Designing a nanobody against a YCII-related protein

The target, a YCII-related domain-containing protein from Spirosomataceae: MTQYAIIANDATDENALERRTAARTEHLENIKKLKASDNFIKAAAMLNDNGDMCGSIMLMQFEDRAAFDQYLASEAYVTQNVWGEIKVQEVKVAPI

The starting nanobody: EVQLVESGGGLVQAGGSLRLSCVASGITLGSLAMAWYRQPPGNERDWVATIIGGYTFYADSVKGRFTVSRDNAKNTLYLQMNSLEPEDTATYYCWDATNKIWGQGTLVTVSS

Folding the sequences together gives this model.
Amino acid sequence: MTQYAIIANDATDENALERRTAARTEHLENIKKLKASDNFIKAAAMLNDNGDMCGSIMLMQFEDRAAFDQYLASEAYVTQNVWGEIKVQEVKVAPI
Amino acid sequence: EVQLVESGGGLVQAGGSLRLSCVASGITLGSLAMAWYRQPPGNERDWVATIIGGYTFYADSVKGRFTVSRDNAKNTLYLQMNSLEPEDTATYYCWDATNKIWGQGTLVTVSS
Repeated sequence: MTQYAIIANDATDENALERRTAARTEHLENIKKLKASDNFIKAAAMLNDNGDMCGSIMLMQFEDRAAFDQYLASEAYVTQNVWGEIKVQEVKVAPI
Repeated sequence: EVQLVESGGGLVQAGGSLRLSCVASGITLGSLAMAWYRQPPGNERDWVATIIGGYTFYADSVKGRFTVSRDNAKNTLYLQMNSLEPEDTATYYCWDATNKIWGQGTLVTVSS
């Protein structure tokens, strides 16, 4: 499998945190499915100085880029406009 | 039925530009995940660029030179290729990640 890091900052409009809160249940449900199919490695929410969630860091793995793009198109934080800026990087996760 | 038809390939000198088009029928391109791939002569298909909603992603080898975009009114995906190099010589394919459909490809030849 090929491993990918997602580093995403949430949108910066006043409603972005509300959208994240509304989408979070679907996001976590999809992660549980991805974990069952061995596509999910780890994730964390980014926090701002006030302790509010303002982004995501995700480690994922898929057979190829096409499979990753299928996942990303269905990601709740994409379809519900939670993320504003998304960076994707191919990675090698240390086996520890 | 879904079809993707690429066009705009041809012969161009190094340093030149081309714009590829991929016209979709049987689907609306809207928020679909669409991509460009290329197959150099005698090699496997390599990922070039992806567009998902308003987000674009590029392979390192084309970043800064190629731009993927779409025109929903024309149901068309584009690849603008600037500063072309001989290593960009390939058949370029449009890919619909949602329906798992390839176009038939358009040949780009970059001469030195």

The target's site spans helical residues from Arg65 to Gln80, loop residues Asn81 and Trp83, and a strand from Gly84 to Val88. The binder meets it mainly through its CDR2 loop, with help from CDR3 and the framework. Numbering is sequential along each chain and follows no antibody scheme. All structures and outcomes here are computed predictions, with no measurements behind them. Each trial alters the current lead, initially the starting nanobody.

Does changing isoleucine 52 to tyrosine leave the binder's affinity intact? No, predicted affinity drops sharply. Ile52, in CDR2, rests against the target's Leu72 and Ala73, whereas the variant cannot be placed reliably. The aromatic ring may be too bulky to sit against this helix.

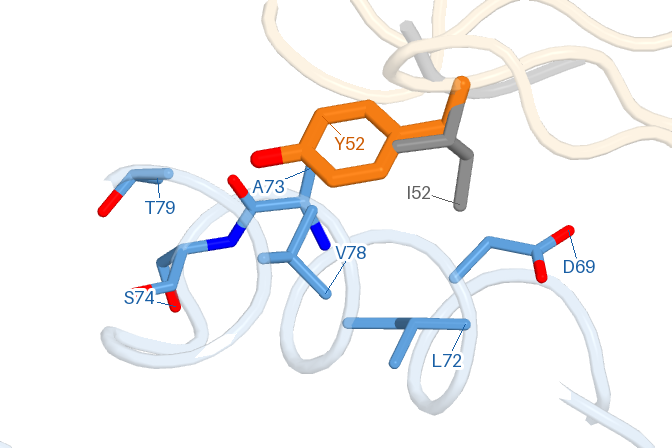
Isoleucine 52 (gray) to tyrosine (orange), laid onto the earlier pose, with target residues including Leu72 and Ala73 in blue. Here and below, any dashes link polar atoms that lie close in one sampled model; the text follows the consensus of the predictions, so the two can differ.

Which binds more strongly, the current lead or a variant taking threonine 50 to glutamine? The lead is predicted to be far stronger. Thr50, in CDR2, lies against the target's Asp69 and hydrogen-bonds to it. Glutamine is also polar, but perhaps too long, and no dependable binding arrangement emerges.

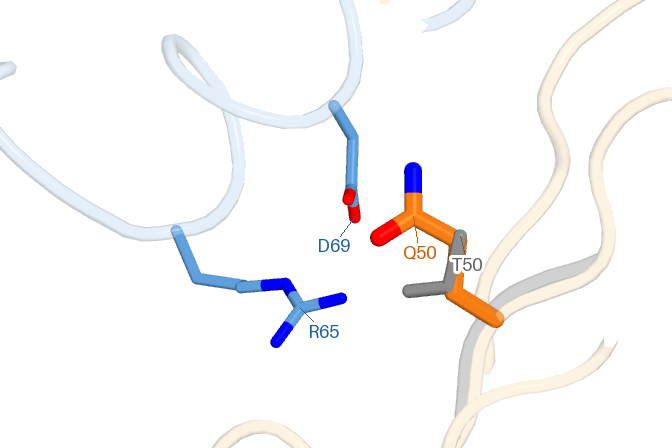
Threonine 50 to glutamine, laid onto the earlier pose beside target Arg65 and Asp69.

Does changing glycine 54 to arginine make a poorer binder? No, it is predicted to make a much better one, which becomes the current lead. Gly54, in CDR2, has no lasting contact, while arginine hydrogen-bonds to the target's Asn81 and the backbone of Trp83. These bonds may help, as may replacing a flexible glycine.

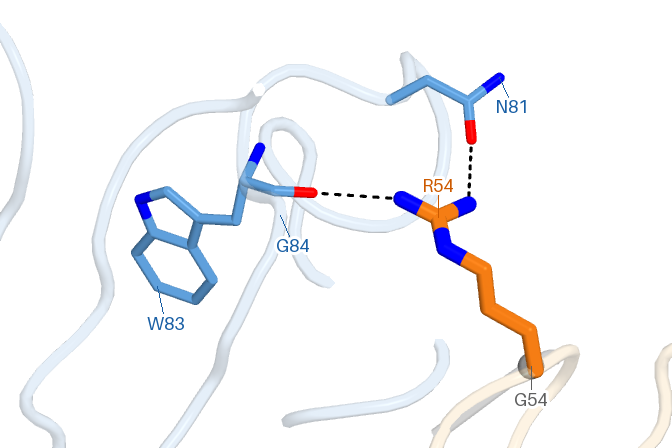
Glycine 54 to arginine, with target Asn81, Trp83 and Gly84.

Does affinity survive changing threonine 50 to aspartate? No, computed affinity falls steeply. Aspartate gains a salt bridge to the target's Arg65, but loses the hydrogen bond to Asp69 and puts a negative charge beside it. Those costs probably outweigh the new attraction.

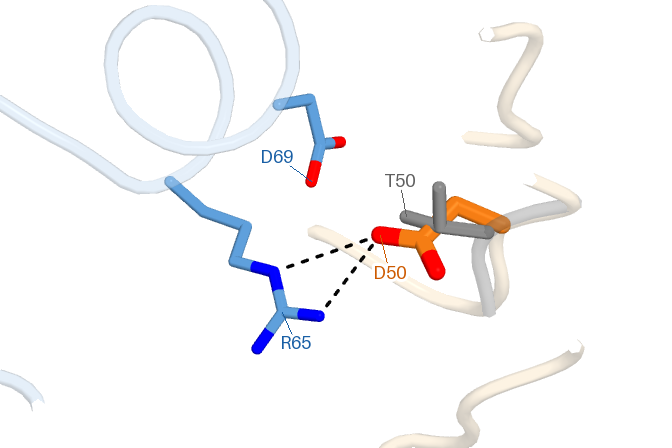
Threonine 50 to aspartate, with target Arg65 and Asp69.

Set tyrosine 55 to phenylalanine against the current lead: which binds more strongly? The variant is predicted to, and is carried forward. Tyr55, in CDR2, touches the target's Val78, Gly84 and Ile86 and hydrogen-bonds to the backbone of Trp83 and Gly84. Phenylalanine gives up those bonds and lies along Gly84, Glu85 and Ile86, while binder Arg54 trades its bond to Asn81 for one to the Gly84 backbone. Without its hydroxyl, the ring may fit the strand better.

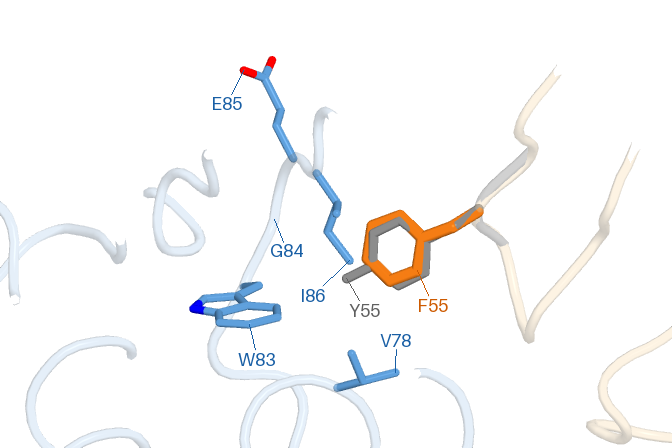
Tyrosine 55 to phenylalanine, with target Val78 and Trp83 through Ile86.

Is the binder poorer after changing threonine 50 to alanine, arginine 54 to leucine and threonine 98 to arginine? Yes, much poorer in the prediction. Ala50 only grazes the target's Asp69, and Leu54 loses arginine's backbone bonds. In CDR3, position 98 loses a faint contact with target Gln70, which binder Ala97 now leans on. The missing hydrogen bonds may matter, but no change is isolated.

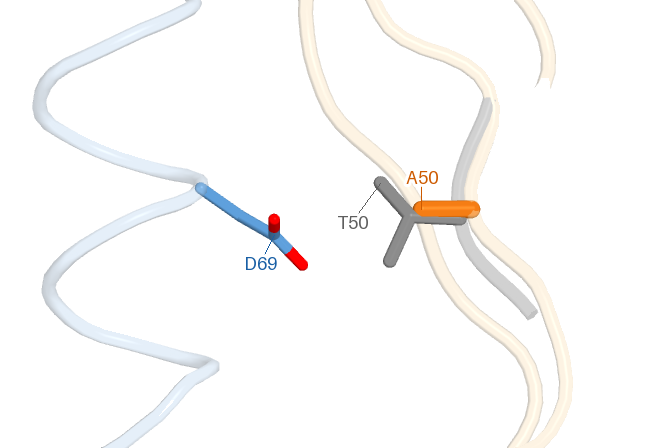
Threonine 50 to alanine, with target Asp69.

Is affinity preserved on changing leucine 29 to isoleucine, arginine 54 to glycine and phenylalanine 55 to tyrosine? No, modelled affinity is far lower. Position 29, in CDR1, has no stable contact either way. Gly54 loses its hold on the target's backbone, and Tyr55 returns to target Val78, Trp83 and Ile86. Undoing both earlier gains is the likely cause.

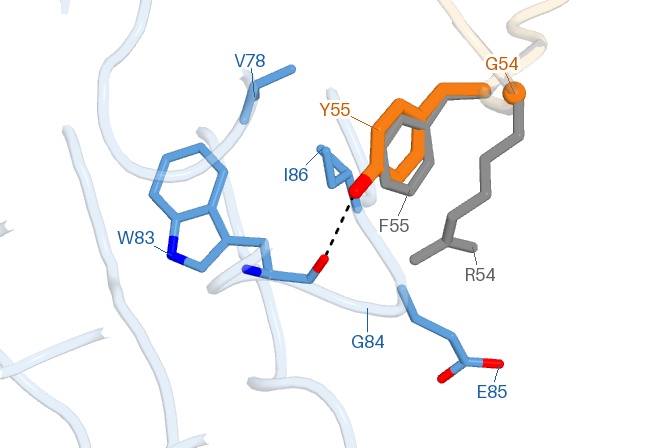
Phenylalanine 55 to tyrosine and arginine 54 to glycine, with target Val78 and Trp83 through Ile86.

Which is stronger, the current lead or a variant changing only arginine 54 to glycine? The lead is expected to bind more strongly. The bonds to the target's Trp83 and Gly84 backbone vanish, and binder Ile52 loses a contact it has in the lead with target Asp69. The loss is smaller than in the previous trial, suggesting that the other changes there add a cost.

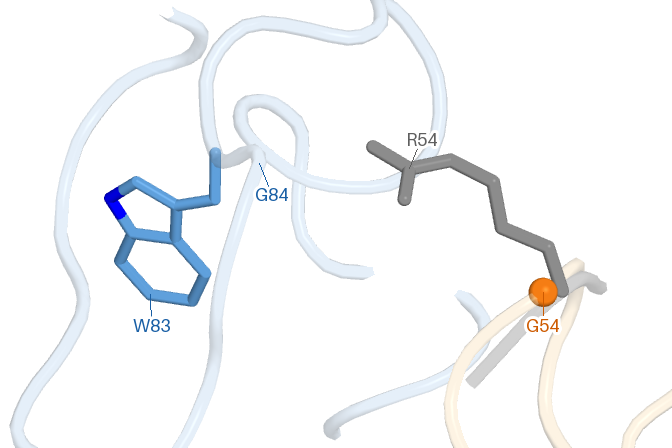
Arginine 54 to glycine, with target Trp83 and Gly84.

Is the phenylalanine 57 to tyrosine variant a poorer binder? Yes, it is predicted to be far poorer. Phe57, in CDR2, sits on the target's Leu72, Ile86 and Val88, and the variant finds no convincing position. This hydrophobic patch may offer a hydroxyl neither room nor a partner.

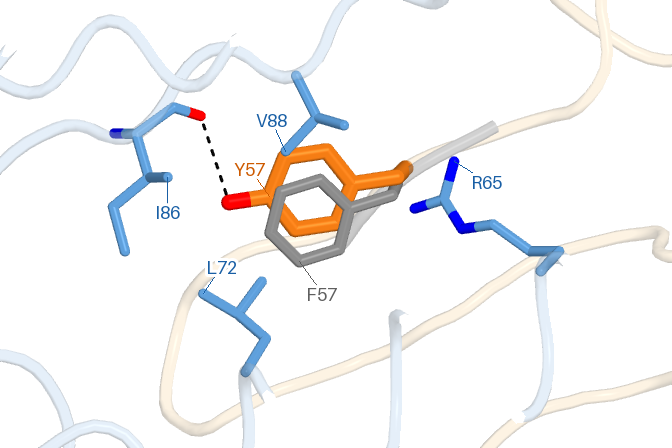
Phenylalanine 57 to tyrosine, with target Leu72, Ile86 and Val88.

Does affinity hold after changing arginine 54 to serine, phenylalanine 55 to tyrosine and lysine 100 to leucine? No, predicted affinity drops. Ser54 loses the backbone bonds, Tyr55 shifts toward the target's Val78 and Trp83, and binder Ile52 leaves target Asp69. Position 100, in CDR3, just brushes target Gln70 either way, so the CDR2 changes seem the likelier cause.

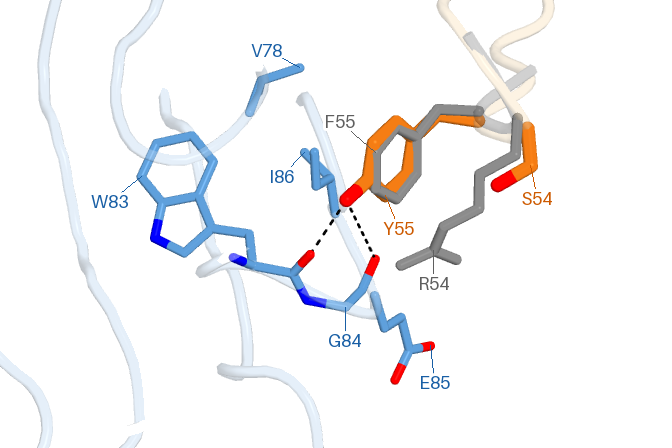
Phenylalanine 55 to tyrosine and arginine 54 to serine, with target Val78 and Trp83 through Ile86.

Compare arginine 54 to isoleucine with the current lead: which binds more strongly? Neither; they look equivalent in the prediction, and Arg54 stays. Isoleucine loses the bonds to the target's Trp83 and Gly84, and binder Ile52 loses target Asp69, just as with glycine. Contacts therefore do not explain the difference. Perhaps a substantial side chain steadies the loop even without reaching the target.

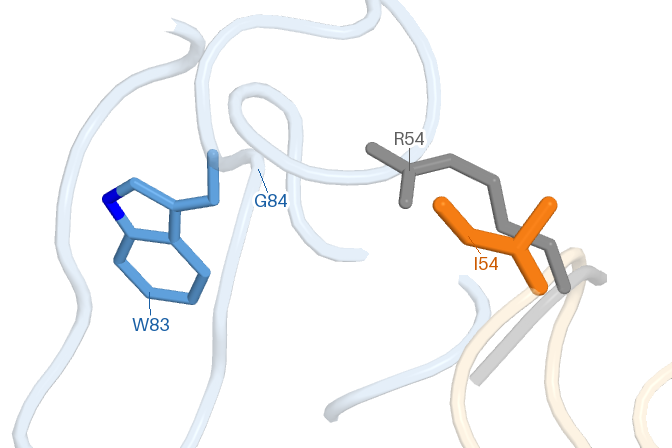
Arginine 54 to isoleucine, with target Trp83 and Gly84.

Does changing isoleucine 52 to valine, arginine 54 to phenylalanine and phenylalanine 57 to valine give a poorer binder? Yes, computed binding is much weaker. In the lead, these positions reach the target's helix, loop and strand; the variant has no trustworthy placement. Shrinking two hydrophobic side chains around target Leu72 may leave a gap, though the effects cannot be separated.

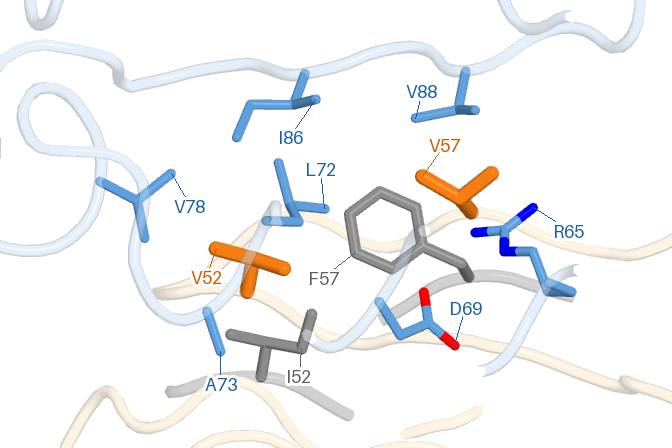
Isoleucine 52 and phenylalanine 57 to valines, with target Leu72, Ala73, Ile86 and Val88.

Does changing threonine 50 to asparagine leave affinity intact? No, predicted affinity falls a long way. Asparagine still hydrogen-bonds to the target's Asp69 but no longer nestles against it. Threonine's compact, branched shape thus seems to matter alongside its bond.

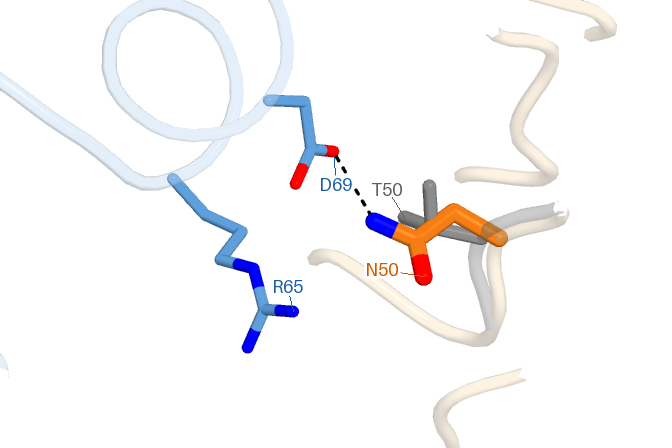
Threonine 50 to asparagine, with target Arg65 and Asp69.

Which binds more strongly, the current lead or a variant taking phenylalanine 55 to leucine, phenylalanine 57 to glutamate and alanine 97 to valine? The lead, by a wide predicted margin. Leu55 keeps only the target's Ile86, and Glu57 only Val88. In CDR3, Val97 retains a backbone bond to target Gln70 and adds contact with Asp69 and Gln70, while binder Ile52 and Arg54 lose target Asp69 and Gly84, respectively. Removing both rings and bringing a charge to a hydrophobic patch plausibly outweighs any gain.

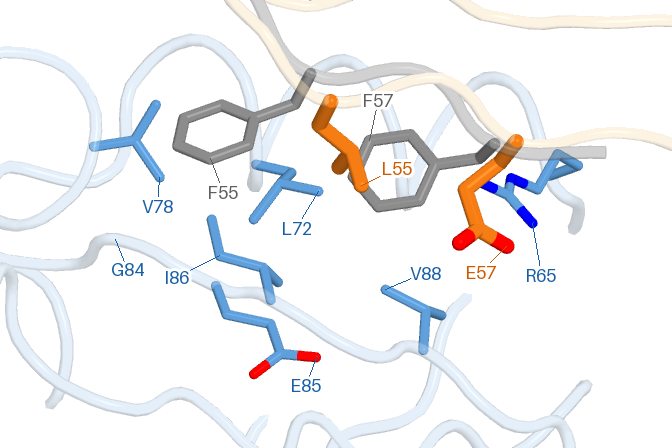
Phenylalanine 55 to leucine and phenylalanine 57 to glutamate, with target Leu72, Ile86 and Val88.

Is the phenylalanine 55 to arginine variant a poorer binder? Yes, it is modelled as far poorer. Arginine keeps the target's Ile86 and bonds to the Trp83 and Gly84 backbone, but no longer lies against Gly84 and Glu85. Binder Arg54 loses its own bond to Gly84, and Ile52 comes off target Asp69 and Ala73. Adjacent arginines may compete and displace the loop.

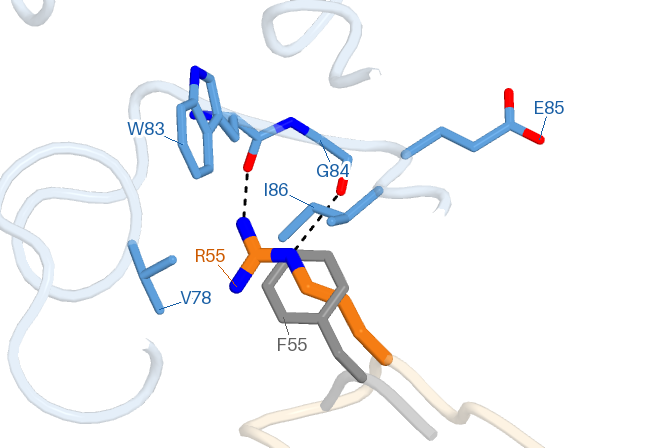
Phenylalanine 55 to arginine, with target Trp83 through Ile86.

Is affinity maintained on changing threonine 50 to histidine? No, a large drop is predicted. Where threonine fits against the target's Asp69, histidine yields no reliable complex. Its ring is probably too large for the space.

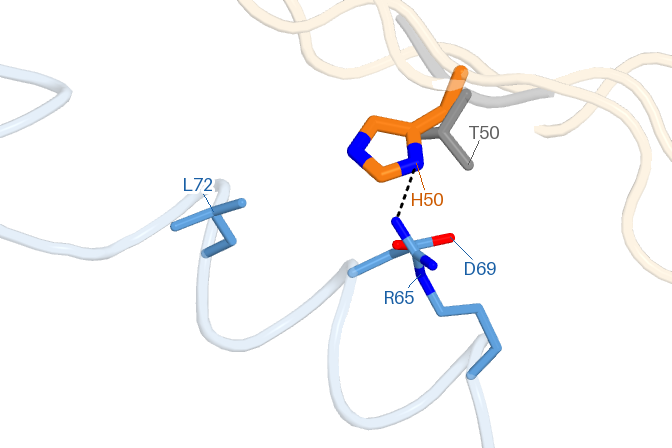
Threonine 50 to histidine, with target Arg65, Asp69 and Leu72.

Weigh isoleucine 52 to valine, phenylalanine 55 to leucine and alanine 97 to serine together against the current lead: which is stronger? The lead is expected to bind far more strongly. Its Ile52 and Ala97 meet the target's helix and its Phe55 the strand, but the variant's placement is uncertain. Reduced hydrophobic coverage is a possible cause, with no single change identifiable.

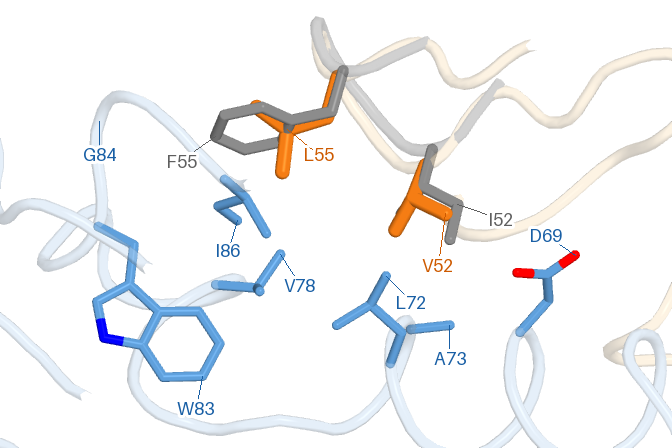
Phenylalanine 55 to leucine and isoleucine 52 to valine, with target Leu72, Ala73, Gly84 and Ile86.

Is the binder poorer after changing alanine 33 to leucine, glycine 53 to lysine and lysine 100 to aspartate? No, it is predicted to be better, and becomes the current lead. In CDR1, Ala33 hardly reaches the target, whereas leucine presses on Asp69, Leu72 and Ala73. In CDR2, Lys53 replaces an unengaged glycine, lying along target Val78 and hydrogen-bonding to Asn81 and the backbone of Val78 and Thr79. Position 100 still only skims target Gln70. Binder Ile52 moves from target Asp69 and Ala73 to Val78, and binder Trp95 gains target Gln70. Leu33 and Lys53 look the likely contributors, though neither is tested alone.

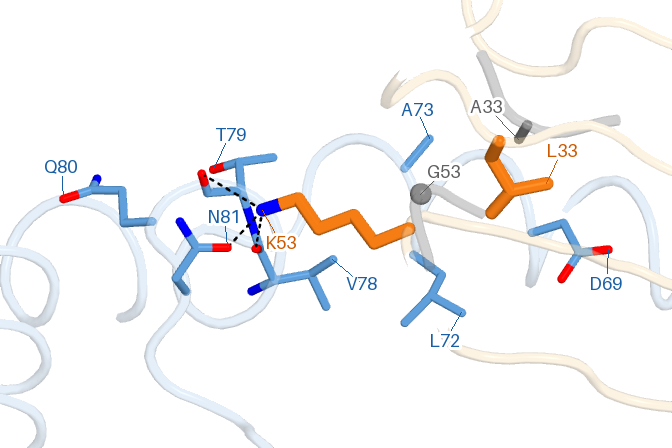
Alanine 33 to leucine and glycine 53 to lysine, with target Asp69, Leu72, Ala73, Val78, Thr79 and Asn81.

Does changing phenylalanine 55 to asparagine leave affinity intact? Yes, predicted affinity is about the same, and Phe55 stays. Asparagine keeps contact with the target's Glu85 and Ile86 and adds bonds to the backbone of Gly84 and Ile86. Binder Phe57 gains target Lys87, while Lys53 loses its packing against target Val78 and bond to Thr79, and binder Arg54 its bond to Gly84. An amide can pair well with a strand's backbone, which may offset these losses.

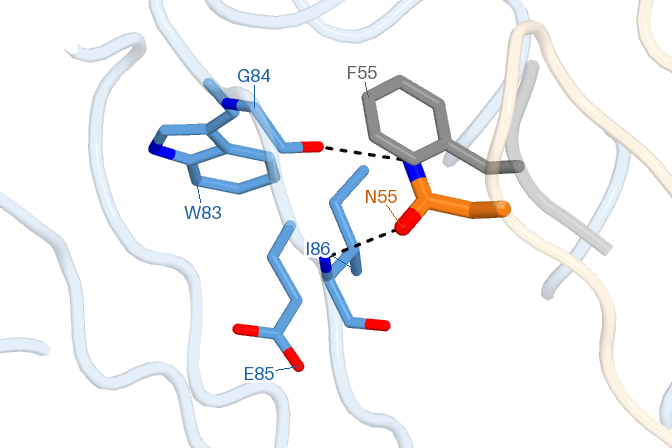
Phenylalanine 55 to asparagine, with target Trp83 through Ile86.

The best design overall carries Leu33, Lys53, Arg54, Phe55 and Asp100, and is predicted to bind far better than the start: EVQLVESGGGLVQAGGSLRLSCVASGITLGSLLMAWYRQPPGNERDWVATIIKRFTFYADSVKGRFTVSRDNAKNTLYLQMNSLEPEDTATYYCWDATNDIWGQGTLVTVSS

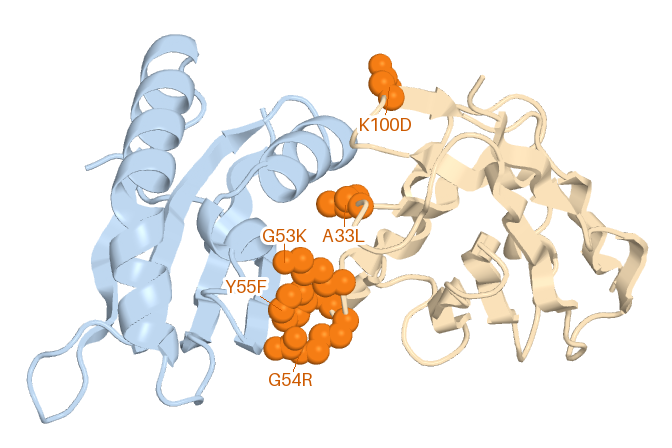
The final complex, with the target pale blue, the binder pale orange and side chains that differ from the start as orange spheres.

Against this target, the predictions favor an interface centred on CDR2, supported by binder Tyr37, Trp47 and Trp95 along the helix. They favor threonine at binder position 50 against target Asp69, isoleucine at 52, and phenylalanine at 57 on the patch formed by target Leu72, Ile86 and Val88. Leucine at 33 and lysine at 53, favored in combination with Asp100, extend contact over the helices and loop. Position 54 does better with arginine or isoleucine than with glycine, and position 55 suits a side chain that follows the target's strand, either phenylalanine or asparagine.

The predictions argue against larger or acidic residues at 50, tyrosine at 52, 55 or 57, arginine at 55, and shrinking several hydrophobic contacts at once. A new hydrogen bond or salt bridge appears to offer little when it disturbs the fit around it.